# Minibinder variants against a bacterial cyclopentanol dehydrogenase

Target, cyclopentanol dehydrogenase: MKQTILLTGASSGIGQKIAVKLSERYNIILSGRNNDKLSKVKSLLHPDCISHLLELDLRNVEILEDTIKKFLIEQKLVVQKFVHCAGFMKMIPLKLTSIDLLKETFNTNVFSASIIVKLLINKKCNQSALDNVVFISSNISNRGAKAMSAYGASKSAIDGLMMNFAVELAPKVRVNSVLPGAVMTEMTKEIFGNKEVEVRMNQQYPLGIGEGEDIAQAVLFLLSEDSRWITGHQLTVDGGRSVNISS

Starting minibinder: GEEEFKEILKEWLELLADATDDEFIFFLNNFMQAAAIGSEDEKWAELQARIMRKLEEHWAEKQKQ

Here is the predicted structure of the unmutated complex.
């Protein structure tokens, strides 16, 4: 019987690619803010995948535990793996960064992840079945960039949770992060169209700009037995961008 | 709305006023990465895309000088 993954951010550009790839091996709870978009992702999954839709707004941190607990009980589901791909991202200059923006960013990216992990290690609602967590962070988690303070700080914070959970929940649960660079998805192709900029961006990446499937393959590896001796690790998957000091 | 967009764009242009070409390309890399993750907020995604297009236009104008 296939294990079940809870995937947040499942209708995002990267989240969709992760969902499709993981559906080859796992059953999936697709979570996101919009059921119509989640239904479209469900239609793309491997035909053998048993999938469920869970509409959640991760900014509403105070109701998450009860909502997810009720869902698991009513659907008679047990979750072995958690992939946190949900991200709230507003690039905005520091002068315009409000406390509300900070709260929304941290609620979505950080606090929700902690609440969900706490729920999934619980014996009563999930039979203590959780054995693997992957957080989608960013290759700016350890770097700085203009207009990125709320988002960048939140990705550093999710990696902080990752390292502490890896230690505390061992040996039963492995916890790791994937730190992506820029990837092209159908969503980004529709938005991004300047060819000269694209060429210059591609040159800053030793292996060129990646695709969502590159991130999905890394997630699959970290969830699999092939990585059984990896926990507490920040796995950078960015085509070499973050080690390229010549750009 | 339009007032929010104009205020945000103004602050971006001020922040990037002295940016080198490499700094500007680095900014667009980060924007693209964020867009790949944050697509579920449609109103914000539209605003961000509009900001990005204006910043690309600004960068292109700067290259002609």
């Amino acid at each position: 019987m296939k294990q079940t993954i809870l995937l947040t951010g499942a209708s995002s550009g990267i989240g969709q690619k992760i969902a499709v790839k993981l559906s080859e091996r796992y059953n999936i709870i697709l979570s996101g803010r919009n059921n119509d978009k989640l239904s479209k992702v469900k239609s793309l999954l491997h035909p053998d995948c048993i999938s469920h839709l869970l509409e959640l707004d991760l900014r509403n941190v105070e109701i998450l535990e009860d909502t997810i607990k009720k869902f698991l009980i009513e659907q008679k589901l047990v979750v072995q793996k958690f992939v946190h791909c949900a991200g709230f991202m507003k690039m905005i200059p520091l002068k315009l960064t409000s406390i509300d923006l900070l709260k929304e960013t941290f609620n979505t990216n950080v606090f929700s992840a902690s609440i969900i992990v706490k729920l999934l290690i619980n014996k009563k609602c999930n039979q203590s079945a959780l054995d693997n967590v992957v957080f989608i962070s960013s290759n700016i988690s350890n770097r700085g960039a203009k207009a990125m303070s709320a988002y960048g700080a939140s990705k550093s914070a999710i990696d902080g949770l990752m390292m502490n959970f890896a230690v505390e929940l061992a040996p039963k649960v492995r916890v790791n992060s994937v730190l992506p660079g820029a990837v092209m998805t159908e969503m980004t192709k529709e938005i991004f169209g300047n060819k000269e900029v694209e060429v210059r961006m591609n040159q800053q990446y030793p292996l060129g700009i990646g695709e969502g499937e590159d991130i999905a393959q890394a997630v699959l590896f970290l969830l699999s037995e092939d990585s059984r001796w990896i926990t507490g690790h920040q796995l950078t998957v960015d085509g070499g961008r973050s080690v390229n000091i010549s750009s | 709305g339009e007032e929010e967009f104009k205020e945000i764009l103004k602050e971006w242009l001020e922040l990037l006023a002295d940016a080198t070409d490499d700094e500007f390309i680095f900014f667009l890399n980060n924007f693209m990465q964020a867009a790949a993750i944050g697509s579920e907020d449609e109103k914000w995604a539209e605003l961000q895309a509009r900001i990005m297009r204006k910043l690309e236009e600004h960068w292109a104008e700067k290259q002609k000088q």

All structures and binding outcomes here are computed, and none is measured.

## Trial 1: glutamate 11 to arginine, phenylalanine 26 to tryptophan

This variant is predicted to associate less readily than the parent sequence, the best design so far, which here is the starting minibinder. Binder Glu11 forms a salt bridge with target Lys95, whereas Arg11 puts a like charge beside it. Binder Trp26 keeps contact with target Arg241 but loses Ala145. Repulsion is a plausible cause, although neither edit is isolated.

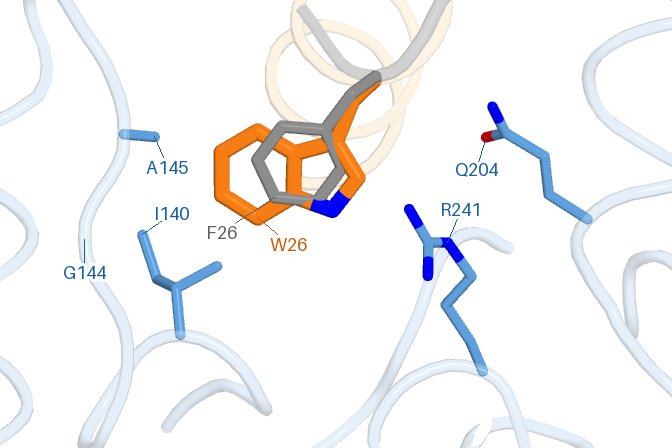
Phenylalanine 26 (gray) to tryptophan (orange), with target Ile140, Ala145 and Arg241 (blue). Throughout, dashed lines are the polar contacts of just the one model drawn; only those that persist from model to model count as bonds in the text.

## Trial 2: asparagine 29 to serine, alanine 49 to leucine

The model suggests that these edits raise affinity, and both are carried forward. Binder Ser29 stays against target Met201 but gives up the asparagine's hydrogen bond to Gln204. Binder Leu49 rests on target Ile191, which alanine only grazes. Added hydrophobic contact may outweigh the lost bond, but either edit could be responsible.

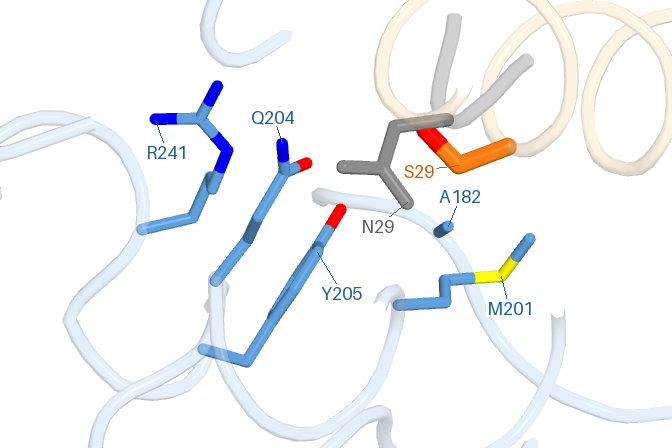
Asparagine 29 to serine, with target Met201, Gln204 and Tyr205.

## Trial 3: phenylalanine 26 to tryptophan, asparagine 30 to leucine

With these edits, the binder likely ranks alongside the parent sequence, which is retained. Binder residue 26 trades target Ala145 for Ile140 and Arg241, while residue 30 keeps target Met91 and adds Met148. Tolerance of tryptophan here hints that binder Arg11 is the liability in trial 1, although the backgrounds differ.

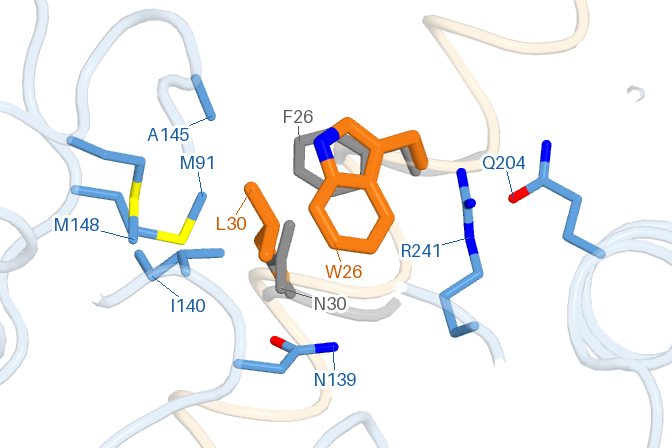
Phenylalanine 26 to tryptophan and asparagine 30 to leucine, with target Met91, Ile140, Met148 and Arg241.

## Trial 4: tryptophan 44 to asparagine, glutamate 56 to isoleucine

The variant is predicted to associate more readily, and it becomes the parent sequence. Binder Trp44 lies against target Lys90 and Ile92; the smaller asparagine contacts Phe88 and Lys90 and hydrogen-bonds to the Met89 backbone. Binder residue 56 keeps target Asn194 and exchanges Val197 for Ile191. An amide suits exposed backbone and isoleucine suits a nonpolar neighbor, so both may contribute.

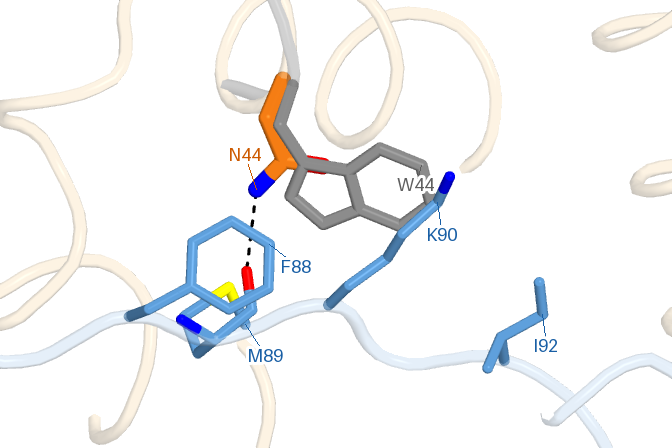
Tryptophan 44 to asparagine, with target Phe88, Met89, Lys90 and Ile92.

## Trial 5: tryptophan 12 to isoleucine, leucine 49 to valine

Modelled affinity stays about where it was, and neither edit is kept. Binder Ile12 retains the tryptophan's contacts with target Met91 and Pro93 but not Ala147. Binder Val49 touches target Ile191 as well as Met187, the leucine's current partner. Together, these smaller hydrophobic residues appear adequate.

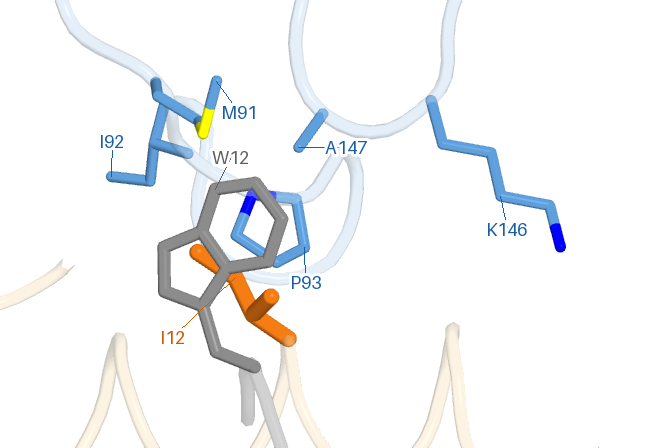
Tryptophan 12 to isoleucine, with target Met91, Pro93 and Ala147.

## Trial 6: isoleucine 37 to alanine, asparagine 44 to glutamine

This pair likely ranks level with the parent sequence and is set aside. Binder Ile37 sits against target Gly87 and Ile136, whereas alanine only brushes the nearby surface. Binder Gln44 keeps target Lys90 but loses Phe88 and the bond to Met89. The contacts do not explain why these losses are tolerated.

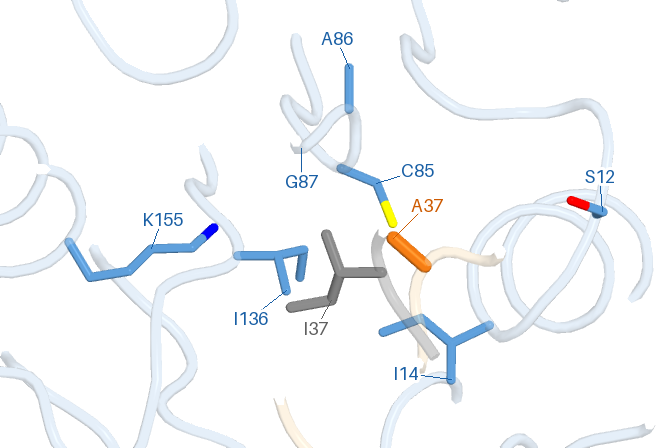
Isoleucine 37 to alanine, with target Ser12, Gly87 and Ile136.

## Trial 7: glutamate 11 to aspartate

The aspartate variant is expected to associate about as readily as the parent sequence, which stands. The binder's shorter side chain loses target Pro93 but preserves the Leu96 contact and the Lys95 salt bridge. Either acid seems to fit this site.

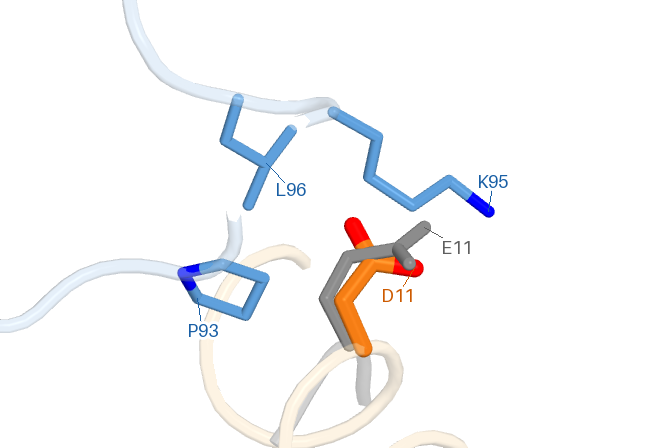
Glutamate 11 to aspartate, with target Pro93, Lys95 and Leu96.

## Trial 8: tryptophan 12 to leucine

The model suggests that this edit leaves affinity higher than before, and it enters the parent sequence. Binder Trp12 touches target Met91, Pro93 and Ala147; leucine keeps only Pro93, while binder Met52 now reaches target Met91. Removing bulk may let the helices settle differently, but isoleucine brings no gain in the paired edit of trial 5, and the contacts offer no clear explanation.

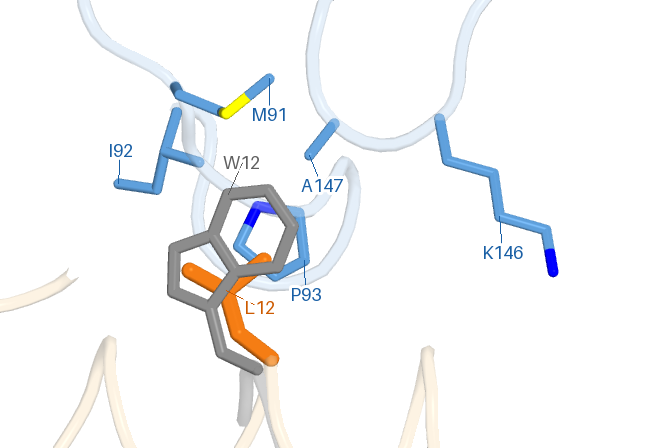
Tryptophan 12 to leucine, with target Met91, Pro93 and Ala147.

## Trial 9: isoleucine 37 to leucine, serine 39 to methionine

With these edits, the binder likely ranks alongside the parent sequence, and neither is adopted. Binder Leu37 keeps target Ile136 and adds Ile14, but loses a backbone hydrogen bond to Ser12. Binder Met39 reaches target Met89 and Met187, where serine has no stable partner. Losses elsewhere, including binder Ala35 against target Met187, may offset these gains.

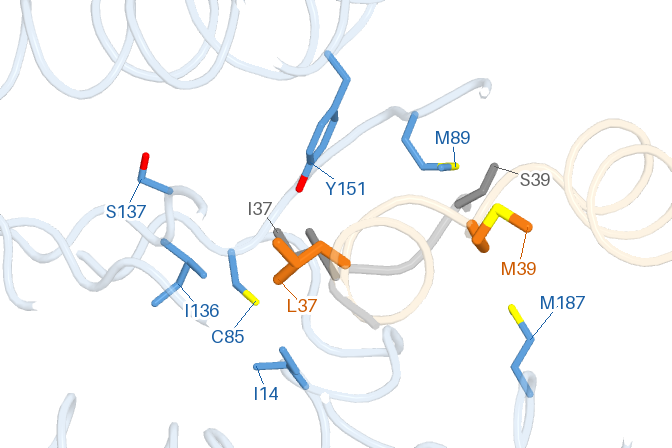
Isoleucine 37 to leucine and serine 39 to methionine, with target Ile14, Met89, Ile136 and Met187.

## Trial 10: aspartate 41 to histidine

This variant is predicted to associate about as readily as the parent sequence, which is retained. Binder Asp41 lies near the like charge of target Glu104; histidine removes that pairing and contacts target Arg33 and Phe88. The repulsion at this binder loop may therefore cost little.

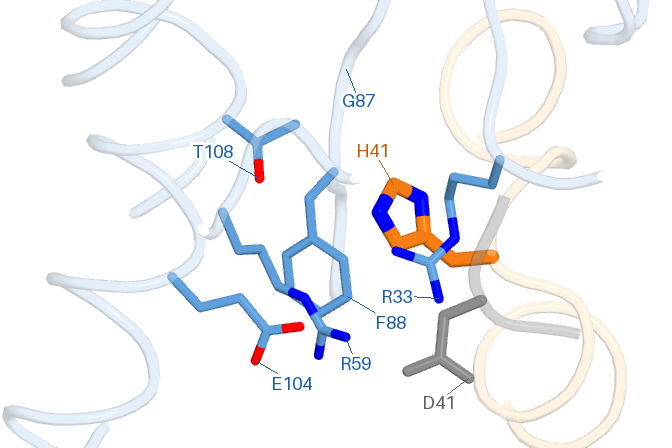
Aspartate 41 to histidine, with target Arg33, Phe88 and Glu104.

## Trial 11: serine 39 to glutamine

Computed affinity is essentially unchanged, and the edit is not kept. Unlike serine, binder Gln39 lies against target Met89 and Met187, as methionine does in trial 9. Reaching this patch from the binder's loop appears to add little.

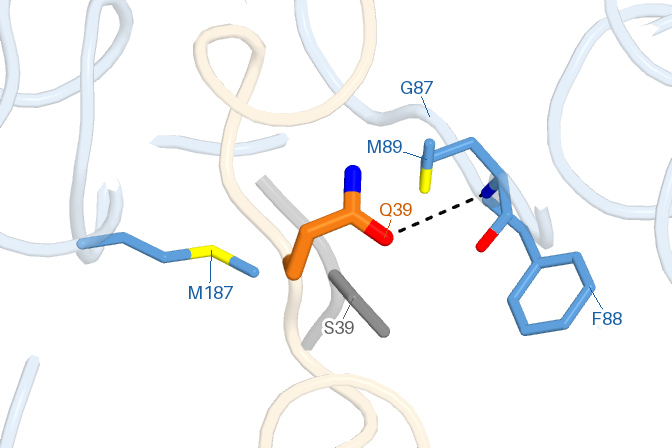
Serine 39 to glutamine, with target Met89 and Met187.

## Trial 12: glutamate 11 to serine, leucine 49 to valine

The edited binder likely ranks level with the parent sequence, which stays. Binder Ser11 keeps target Pro93 but loses Leu96 and the Lys95 salt bridge, while binder residue 49 shifts from target Glu190 to Met187. Binder Glu14 now pairs with target Lys95, possibly compensating for the missing acid.

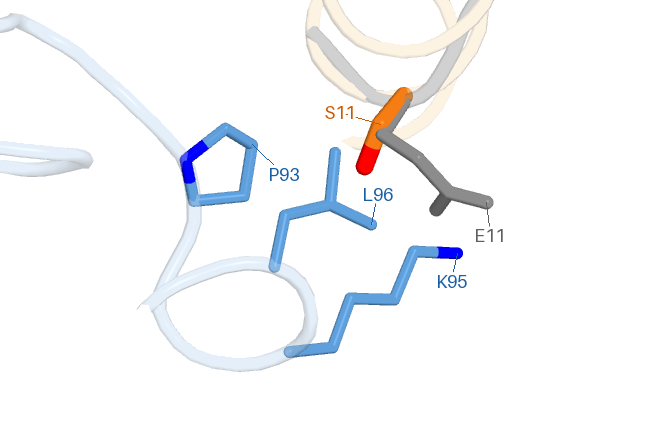
Glutamate 11 to serine, with target Pro93, Lys95 and Leu96.

## Trial 13: glutamate 7 to isoleucine

The isoleucine variant is expected to associate about as readily as the parent sequence and is not carried forward. Both binder side chains rest on target Leu96, so the more hydrophobic residue finds no new partner.

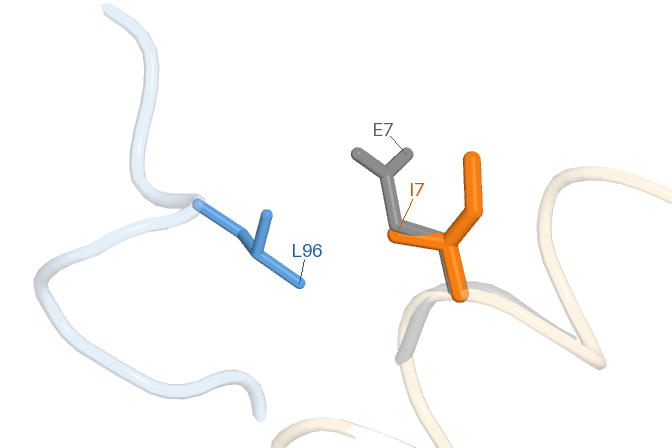
Glutamate 7 to isoleucine, with target Leu96.

## Trial 14: isoleucine 25 to glutamate, glutamate 40 to histidine

The model suggests that these edits lower affinity, and both are dropped. Binder Ile25 contacts target Val197, Arg200, Met201 and Gln204; glutamate loses Val197 and gains a salt bridge to Arg241. Binder Glu40 lies against target Gly32 and Arg33 and hydrogen-bonds to the Arg33 backbone, whereas histidine makes only glancing contact. Placing a charge in a partly nonpolar patch, loosening the loop, or both could explain the decline.

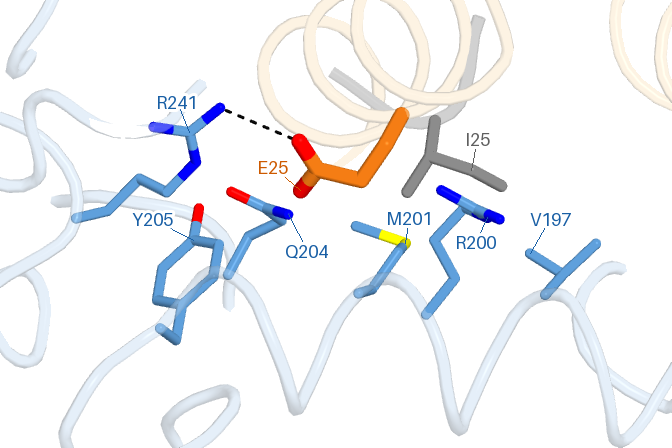
Isoleucine 25 to glutamate, with target Val197, Met201 and Arg241.

## Trial 15: alanine 36 to methionine, glutamate 40 to aspartate

With these edits, the binder likely ranks far below the parent sequence, which is retained. Binder Ala36 makes backbone-to-backbone hydrogen bonds with target Gly13 and Ile14. Methionine reaches target Ala182 and Val183 but loses the Gly13 bond. Binder Asp40 keeps its hold on target Arg33 but not Gly32. The methionine's bulk may disturb the close approach of the backbones.

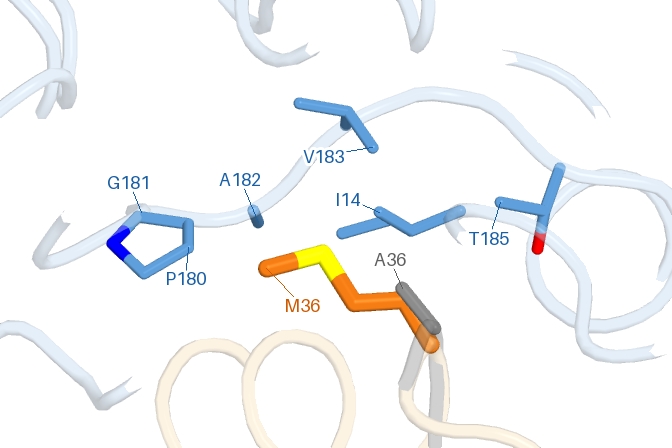
Alanine 36 to methionine, with target Ile14, Ala182 and Val183.

## Trial 16: glutamate 40 to aspartate

This variant is predicted to associate about as readily as the parent sequence and is not adopted. Binder Asp40 loses target Gly32, preserves the bond to the Arg33 backbone and adds one to Ser11. Because aspartate alone is tolerated, the large drop in trial 15 points to binder Met36, alone or in combination with it.

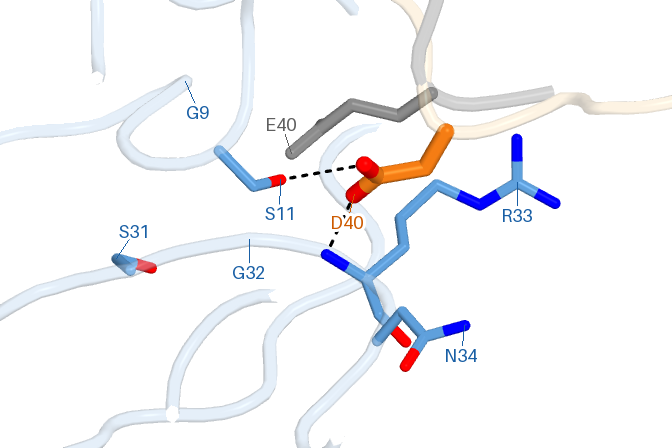
Glutamate 40 to aspartate, with target Ser11, Gly32 and Arg33.

## The resulting design and the target's preferences

The best design is the trial 8 variant, predicted to rank far above the start, with a confidently modelled interface. It carries tryptophan 12 to leucine, asparagine 29 to serine, tryptophan 44 to asparagine, alanine 49 to leucine and glutamate 56 to isoleucine.

Final sequence: GEEEFKEILKELLELLADATDDEFIFFLSNFMQAAAIGSEDEKNAELQLRIMRKLIEHWAEKQKQ

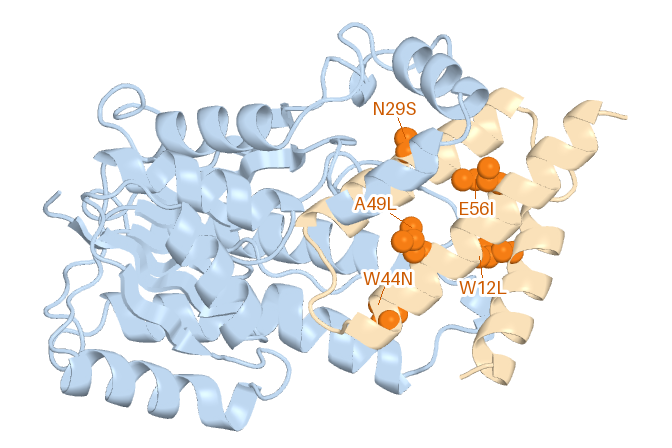
The final complex, with the target pale blue, the binder pale orange and side chains that differ from the start as orange spheres.

The binder's second helix carries much of the modelled interface. There, the predictions favor hydrophobic Ile25 against target Val197 and Met201, and small Ala36 against the backbone of target Gly13 and Ile14. Binder Phe31 and Met32 add nonpolar packing, and Gln33 hydrogen-bonds to target Ser138 and Tyr151, although these positions are not varied. In the binder's loop, either acid at position 40 suits target Arg33.

On the binder's flanking helices, the predictions favor leucine over tryptophan at 12 and are consistent with keeping an acid near target Lys95. Binder Ser29 with Leu49, and Asn44 with Ile56, are favored as pairs. The substitutions tried at binder positions 7, 37, 39 and 41 bring no predicted gain, even when they add contacts.

The predictions disfavor bulk at binder position 36 most strongly. With less certainty, because the edits are paired, they also argue against a positive charge at 11, an acid at 25 and loss of the hydrogen bond from position 40 to the target's backbone.